Client: The target is a bacterial CULT domain-containing protein: MESVITNFRPPGQETGIACKSGLDRKPDGHVKQKSSPEATPNQPPALLCRQCLAFITRPGERIAVNGAHHHTFANPHGIVFEIGCFQQAPGCAAAGTPTDEFTWFAGYNWRIAICANCLTHMGWLFTAAGGGSRFYGLILDNLVESAAGFEKK

The starting minibinder is: NEEAARRRRFRQLRRVFDALRYSSQARFSDERILEELAQVMERFVDDPEERREMLAVFERELAQ

Folding the sequences together gives this model.
């Protein structure tokens, strides 16, 4: 049984066509509509290492694996991680030999991923055992967003 | 200065050591932790004596 990578859809999307109707589930006496979120061109900035602010990846690299971008997993030591899945993370270096021990994503080996600048543990690089696909599971608490236009190689 | 740079590299390598020891998805043996750490050191620490000295510190910490 292998993990499935798909395009990311942000949480909270509704099946009803999101329009200005914005009627909330809370009947506060007035439709608060959530005025439809104005389609502003305000894009989230780059995602940086929390420790050193080096560039790690960008929101456009988000993907879904097994139907979700965000996953909660515990490791064998009982530490719980909230991770996000990304197609690429240019600011990371992978370390170690790939292994499938306790992999959270069936069909994928993993290696730890560290910040290439300061070596903070950023998450894991997952590579398909048969080759051909890979993605990063990044610890969301170790990423911070920067203002738009901040990018660092 | 070089002494400050050595302290910085040690702090950085400790992050990797802690990740291998506590934050990985597997329970690595002490030997495996040291092997993986040595590989990272080769990429990020040029001086072989510095690498040996740091590795000895982490090995002692594993032995407690």
């Amino acid at each position: 049984m292998e993990s499935v990578i798909t395009n990311f859809r942000p949480p909270g999307q509704e099946t009803g066509i999101a329009c200005k109707s914005g009627l909330d589930r809370k009947p506060d006496g007035h439709v608060k509509q959530k005025s439809s979120p104005e389609a502003t061109p305000n894009q989230p900035p780059a995602l940086l290492c929390r420790q050193c602010l080096a560039f790690i990846t960008r929101p456009g690299e988000r993907i879904a694996v097994n139907g979700a971008h965000h996953h909660t997993f515990a490791n064998p030591h009982g530490i719980v991680f909230e991770i996000g899945c990304f197609q690429q993370a240019p600011g990371c270096a992978a370390a170690g030999t790939p292994t499938d021990e306790f992999t959270w994503f069936a069909g994928y080996n993993w290696r730890i991923a560290i910040c290439a600048n300061c070596l903070t543990h950023m998450g894991w690089l997952f590579t398909a055992a048969g080759g051909g696909s890979r993605f990063y599971g990044l610890i969301l608490d170790n990423l911070v967003e920067s203002a738009a236009g901040f990018e660092k190689k | 200065n070089e002494e400050a740079a050595r302290r910085r590299r040690f702090r950085q390598l400790r992050r990797v050591f802690d990740a291998l020891r506590y934050s990985s998805q597997a329970r690595f043996s002490d030997e495996r932790i040291l092997e993986e750490l040595a590989q990272v050191m080769e990429r990020f620490v040029d001086d072989p004596e510095e690498r040996r000295e740091m590795l000895a510190v982490f090995e002692r910490e594993l032995a407690q």

Consultant: Every structure here is a model, and each verdict on binding comes from computation rather than measurement.

Client: What happens if the binder takes glutamine 12 to aspartate, leucine 13 to isoleucine, alanine 26 to valine and glutamate 36 to histidine?

Consultant: A large predicted loss. His36 lacks glutamate's hydrogen bond to the target's Thr97 backbone, yet Ile13 sits closer against target Leu119 and Val26 adds target Phe102. These mixed changes don't explain the drop.

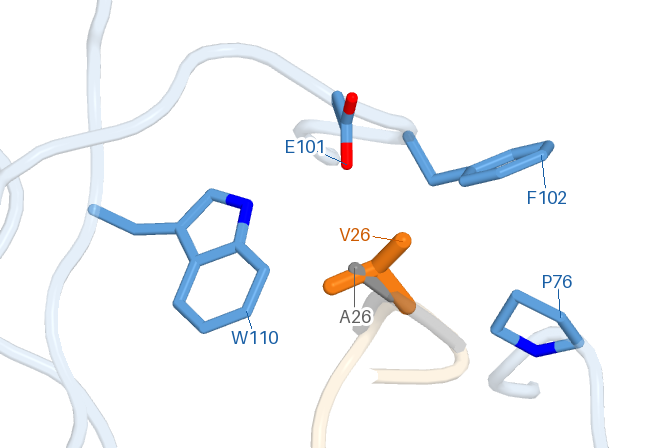
Alanine 26 to valine near target Glu101, Phe102 and Trp110, with the old side chain gray, the new orange and the target blue. Only one of the repeated predictions is pictured each time, with dashes for its possible hydrogen bonds; some don't hold up in repeat predictions, and the text doesn't count them.

Client: Leucine 20 to methionine, glutamate 36 to glutamine, arginine 43 to phenylalanine and phenylalanine 44 to leucine?

Consultant: This mutant scores far below the parent and has no reliable modelled placement. In the parent, Leu20 touches target Ile112, while the second helix's Arg43 hydrogen-bonds to the target's Ala94 backbone and Phe44 meets target Leu119.

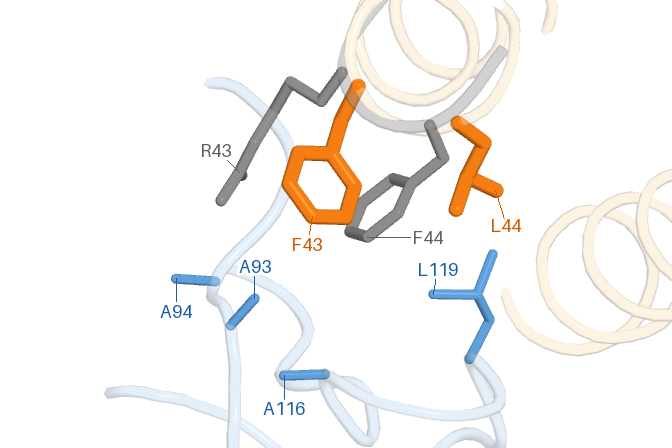
Arginine 43 to phenylalanine and phenylalanine 44 to leucine, by target Ala94 and Leu119.

Client: Serine 24 to asparagine with arginine 43 to tyrosine?

Consultant: Predicted affinity is essentially unchanged, so the parent stays. In the binder's loop, Asn24 adds a hydrogen bond to target Trp124, and Arg32 gains a salt bridge with target Glu101. Tyr43 drops the Ala94 bond, so the changes may cancel.

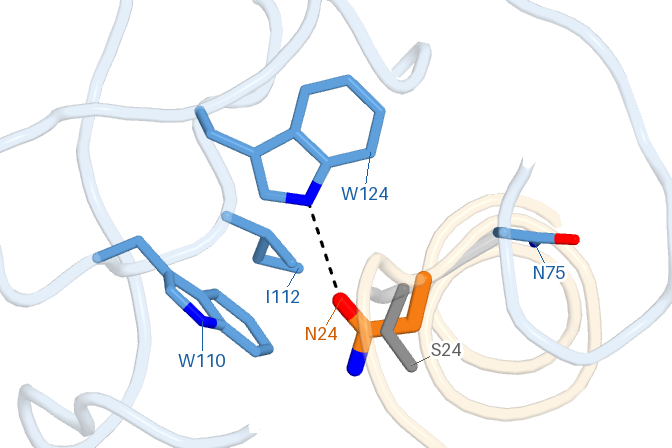
Serine 24 to asparagine among target Asn75, Trp110 and Trp124.

Client: Glutamine 12 to valine, alanine 19 to isoleucine and arginine 32 to methionine?

Consultant: The predicted effect is strongly negative, and the binder's position becomes uncertain. On the parent's first helix, Gln12 lies against target Cys118 and Leu119, and Ala19 against target His121. Branched replacements might fit poorly there.

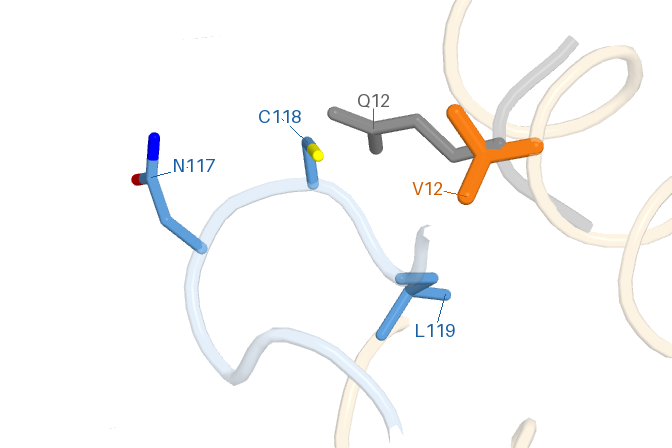
Glutamine 12 to valine beside target Cys118 and Leu119.

Client: Alanine 19 to glycine, leucine 20 to asparagine, arginine 21 to lysine and valine 40 to isoleucine?

Consultant: Predicted affinity decreases sharply, without a trustworthy structure. Glycine can loosen a helix, and polar asparagine seems ill suited to the target's hydrophobic Ile112, but neither is tested alone.

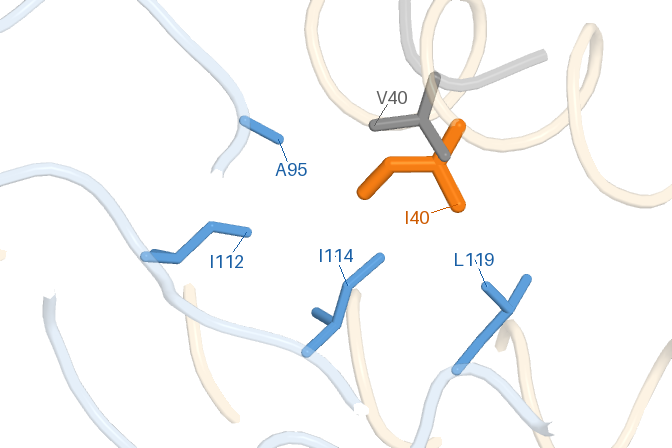
Valine 40 to isoleucine near target Ala95, Ile114 and Leu119.

Client: Glutamine 12 to isoleucine, arginine 15 to leucine, serine 24 to tyrosine and glutamate 36 to histidine?

Consultant: These are predicted to destabilize the complex greatly, leaving its arrangement unclear. Leucine has no side-chain donor to replace Arg15's hydrogen bond to the target's Cys118 backbone, and tyrosine may crowd the loop.

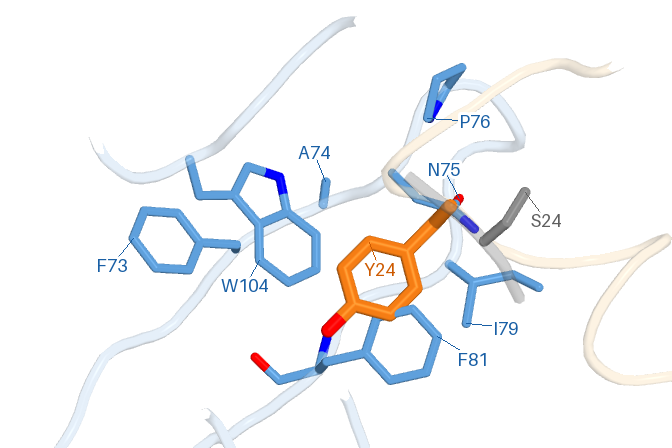
Serine 24 to tyrosine near target Asn75, Phe81 and Trp104.

Client: Leucine 13 to proline with phenylalanine 44 to lysine?

Consultant: The mutant scores far below the parent, with no dependable docking. Proline probably disrupts the first helix, while lysine would bring charge to the target's nonpolar Leu119.

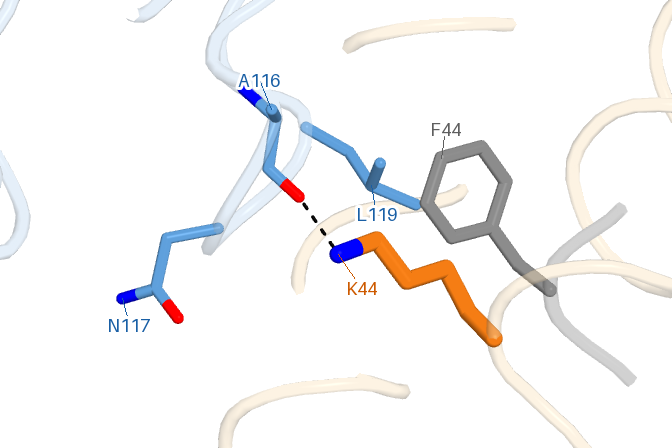
Phenylalanine 44 to lysine near target Ala116 and Leu119.

Client: Tyrosine 22 to leucine with phenylalanine 44 to leucine?

Consultant: The predicted loss is large. Leu22 keeps the hydrogen bond to target Asn75, which uses the binder's backbone. Leu44 only grazes target Leu119, suggesting that the ring's reach matters.

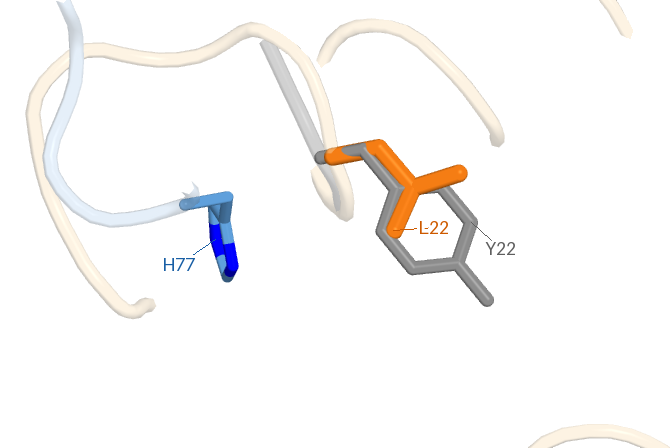
Tyrosine 22 to leucine beside target His77.

Client: Glutamine 12 to leucine, valine 16 to alanine, alanine 19 to glycine and phenylalanine 44 to methionine?

Consultant: Predicted affinity decreases steeply, and no convincing complex emerges. The parent's Val16 covers target Ile114 and Leu119, so shrinking it along with Ala19 plausibly hollows out the helix's binding face.

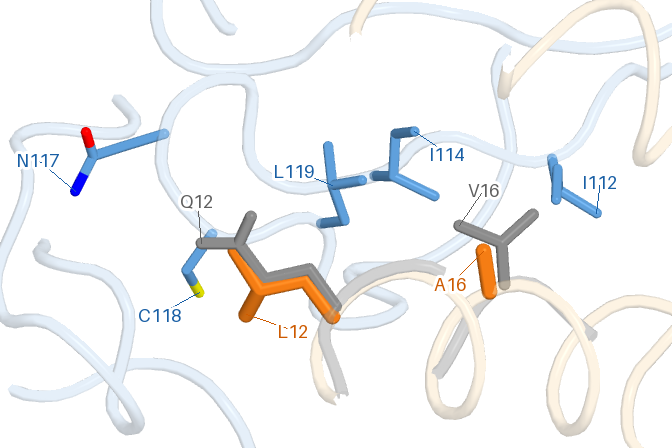
Glutamine 12 to leucine and valine 16 to alanine, by target Ile114, Cys118 and Leu119.

Client: Aspartate 18 to asparagine, serine 23 to glycine and phenylalanine 44 to tyrosine?

Consultant: A predicted gain, making this the new parent. Gly23 trades serine's contact with target Phe81 for a backbone hydrogen bond to target Trp124, perhaps through glycine's flexibility. Tyr44 keeps a ring against target Leu119, and binder Ala19 now reaches target Ile112. Residue 18 has no lasting contact either way.

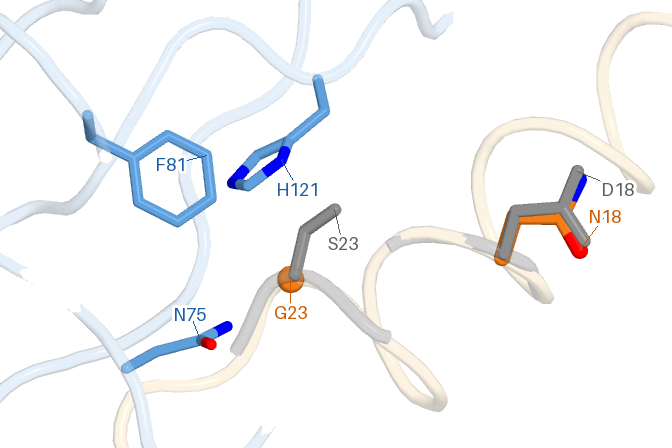
Serine 23 to glycine and aspartate 18 to asparagine, near target Asn75, Phe81 and His121.

Client: Leucine 13 to histidine with phenylalanine 28 to leucine?

Consultant: The predicted effect is positive, and both edits carry forward. His13 rests on target Leu119, which leucine only brushed, and Tyr44 gains a hydrogen bond to the target's Ala116 backbone. That may outweigh Leu28's fainter contact with target Trp110 and Ala19's separation from Ile112.

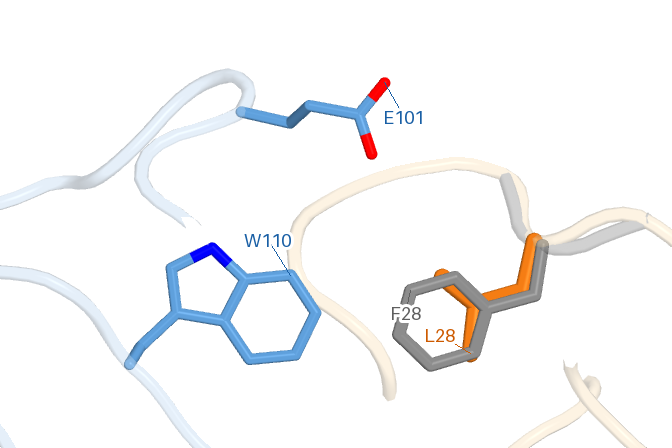
Phenylalanine 28 to leucine near target Glu101 and Trp110.

Client: Arginine 15 to phenylalanine, leucine 20 to tyrosine, tyrosine 22 to leucine and glutamine 25 to glutamate?

Consultant: This scores far below the parent, and the binder shifts. Phe15 loses the bond to target Cys118. Gln25 sat among target Trp104, Trp110, Trp124 and Phe126, but Glu25 leaves them, probably because burying charge in an aromatic pocket is costly.

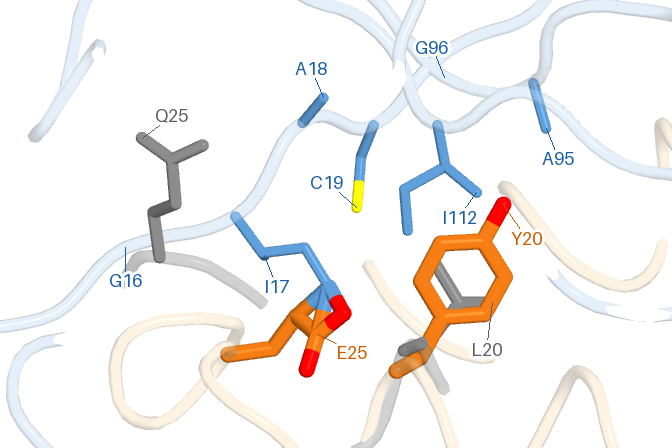
Glutamine 25 to glutamate and leucine 20 to tyrosine, with target Gly16, Ile17, Ala95 and Ile112.

Client: Tyrosine 22 to leucine, glutamine 25 to leucine, glutamate 35 to arginine and glutamate 36 to asparagine?

Consultant: Predicted affinity increases, so this becomes the parent. Leu25 gives up glutamine's hydrogen bond to the target's Trp104 backbone but keeps the aromatic contacts, which plausibly suit a hydrophobic side chain. Leu22 retains its backbone bond, Arg35 makes no stable contact, and Asn36 stays on target Gly96 without bonding to Thr97. Leucine at 22 is evidently tolerated, which points to Leu44 in the earlier loss with that pair.

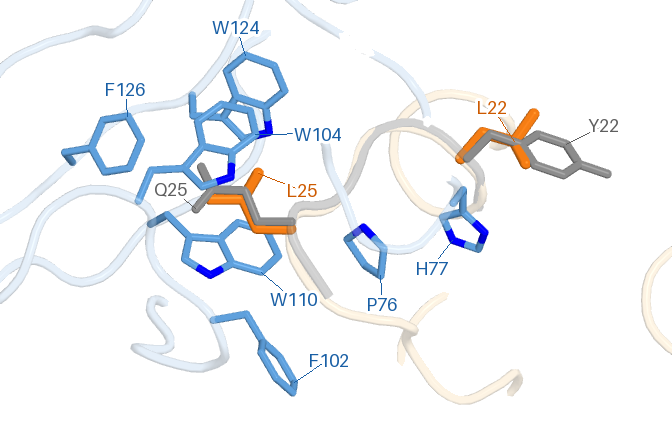
Glutamine 25 to leucine and tyrosine 22 to leucine, by target His77, Trp104, Trp110, Trp124 and Phe126.

Client: Glutamine 12 to isoleucine, arginine 15 to lysine, leucine 20 to methionine and arginine 21 to phenylalanine?

Consultant: A large predicted loss, with the binding mode unresolved. Lysine keeps the charge but may not reproduce Arg15's bond to target Cys118 or its fit against Gln51, Leu119 and Thr120.

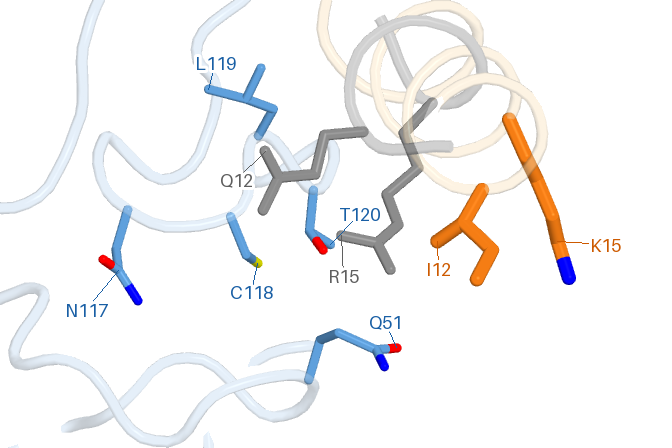
Arginine 15 to lysine and glutamine 12 to isoleucine, near target Gln51, Cys118 and Leu119.

Client: Arginine 21 to asparagine with alanine 26 to isoleucine?

Consultant: The pair is predicted to destabilize the complex severely, and no placement is credible. The parent's Ala26 nestles against target Glu101 and Phe102, where isoleucine may be too bulky. Arg21 bonds to target His77 through its own backbone, so its side chain's role is unclear.

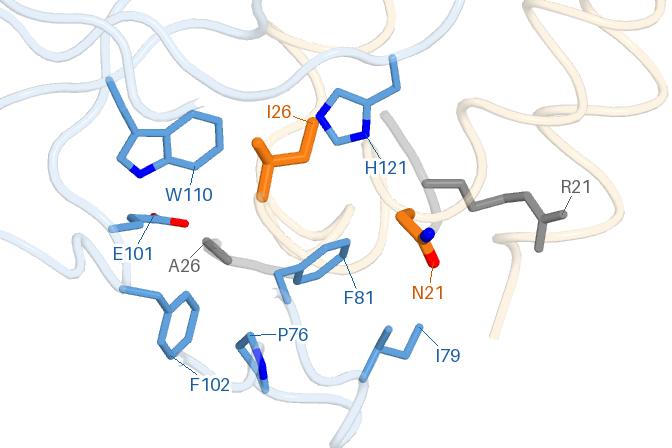
Alanine 26 to isoleucine and arginine 21 to asparagine, near target Pro76, Glu101 and Phe102.

Client: Glutamine 12 to valine, leucine 22 to glutamine and leucine 25 to arginine?

Consultant: The predicted effect is heavily negative, and the model cannot place the binder with confidence. Arginine would put a long, charged side chain in Leu25's aromatic pocket, a plausible cause, though the other edits may contribute.

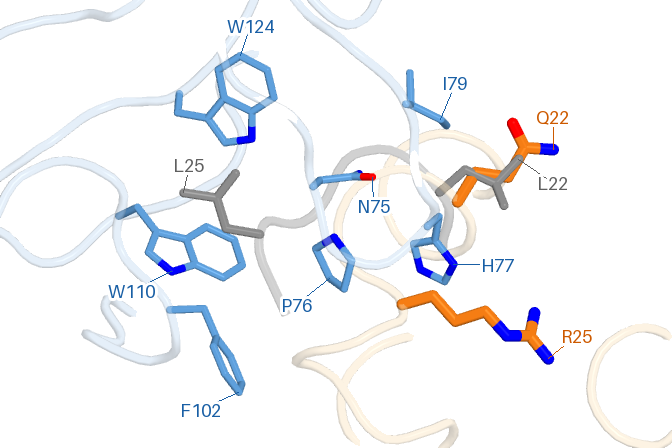
Leucine 25 to arginine and leucine 22 to glutamine, by target His77, Trp110 and Trp124.

Client: Which design comes out best overall?

Consultant: The current parent, which scores far above the start and has a confidently modelled interface. It carries His13, Asn18, Leu22, Gly23, Leu25, Leu28, Arg35, Asn36 and Tyr44: NEEAARRRRFRQHRRVFNALRLGSLARLSDERILRNLAQVMERYVDDPEERREMLAVFERELAQ

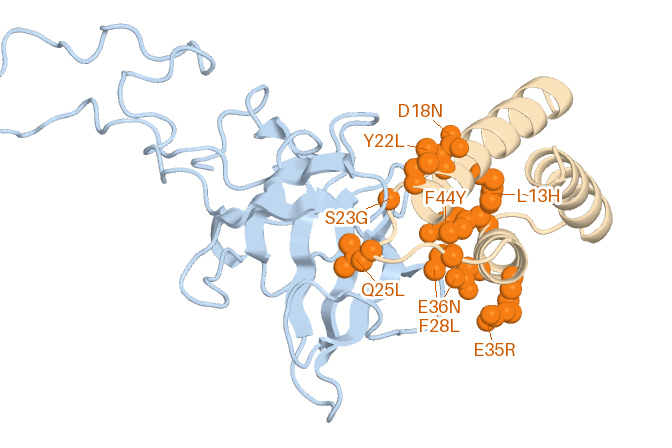
The final complex, with the target pale blue, the binder pale orange and changed side chains as orange spheres.

Client: What does this target want from a binder?

Consultant: Since the edits come in groups, preferences at single positions are inferences. The predictions favor an uncharged side chain at binder position 25, leucine in the best design, in the pocket of target Trp104, Trp110, Trp124 and Phe126. Around it they favor small residues at 23 and 26, and a backbone at 21 to 24 that hydrogen-bonds to target His77, Asn75 and Trp124.

At the patch around target Leu119, they favor binder Gln12, His13, a hydrogen-bonding Arg15, hydrophobic Val16 and an aromatic ring at 44, where tyrosine can also bond to the target's Ala116 backbone. Binder Ala19 against target His121 and Arg32 paired with target Glu101 add to the interface.

They disfavor mutants with charge at 25, branched side chains at 26, a nonaromatic residue at 44, replacements for Gln12 or Arg15, or proline or glycine within the first helix.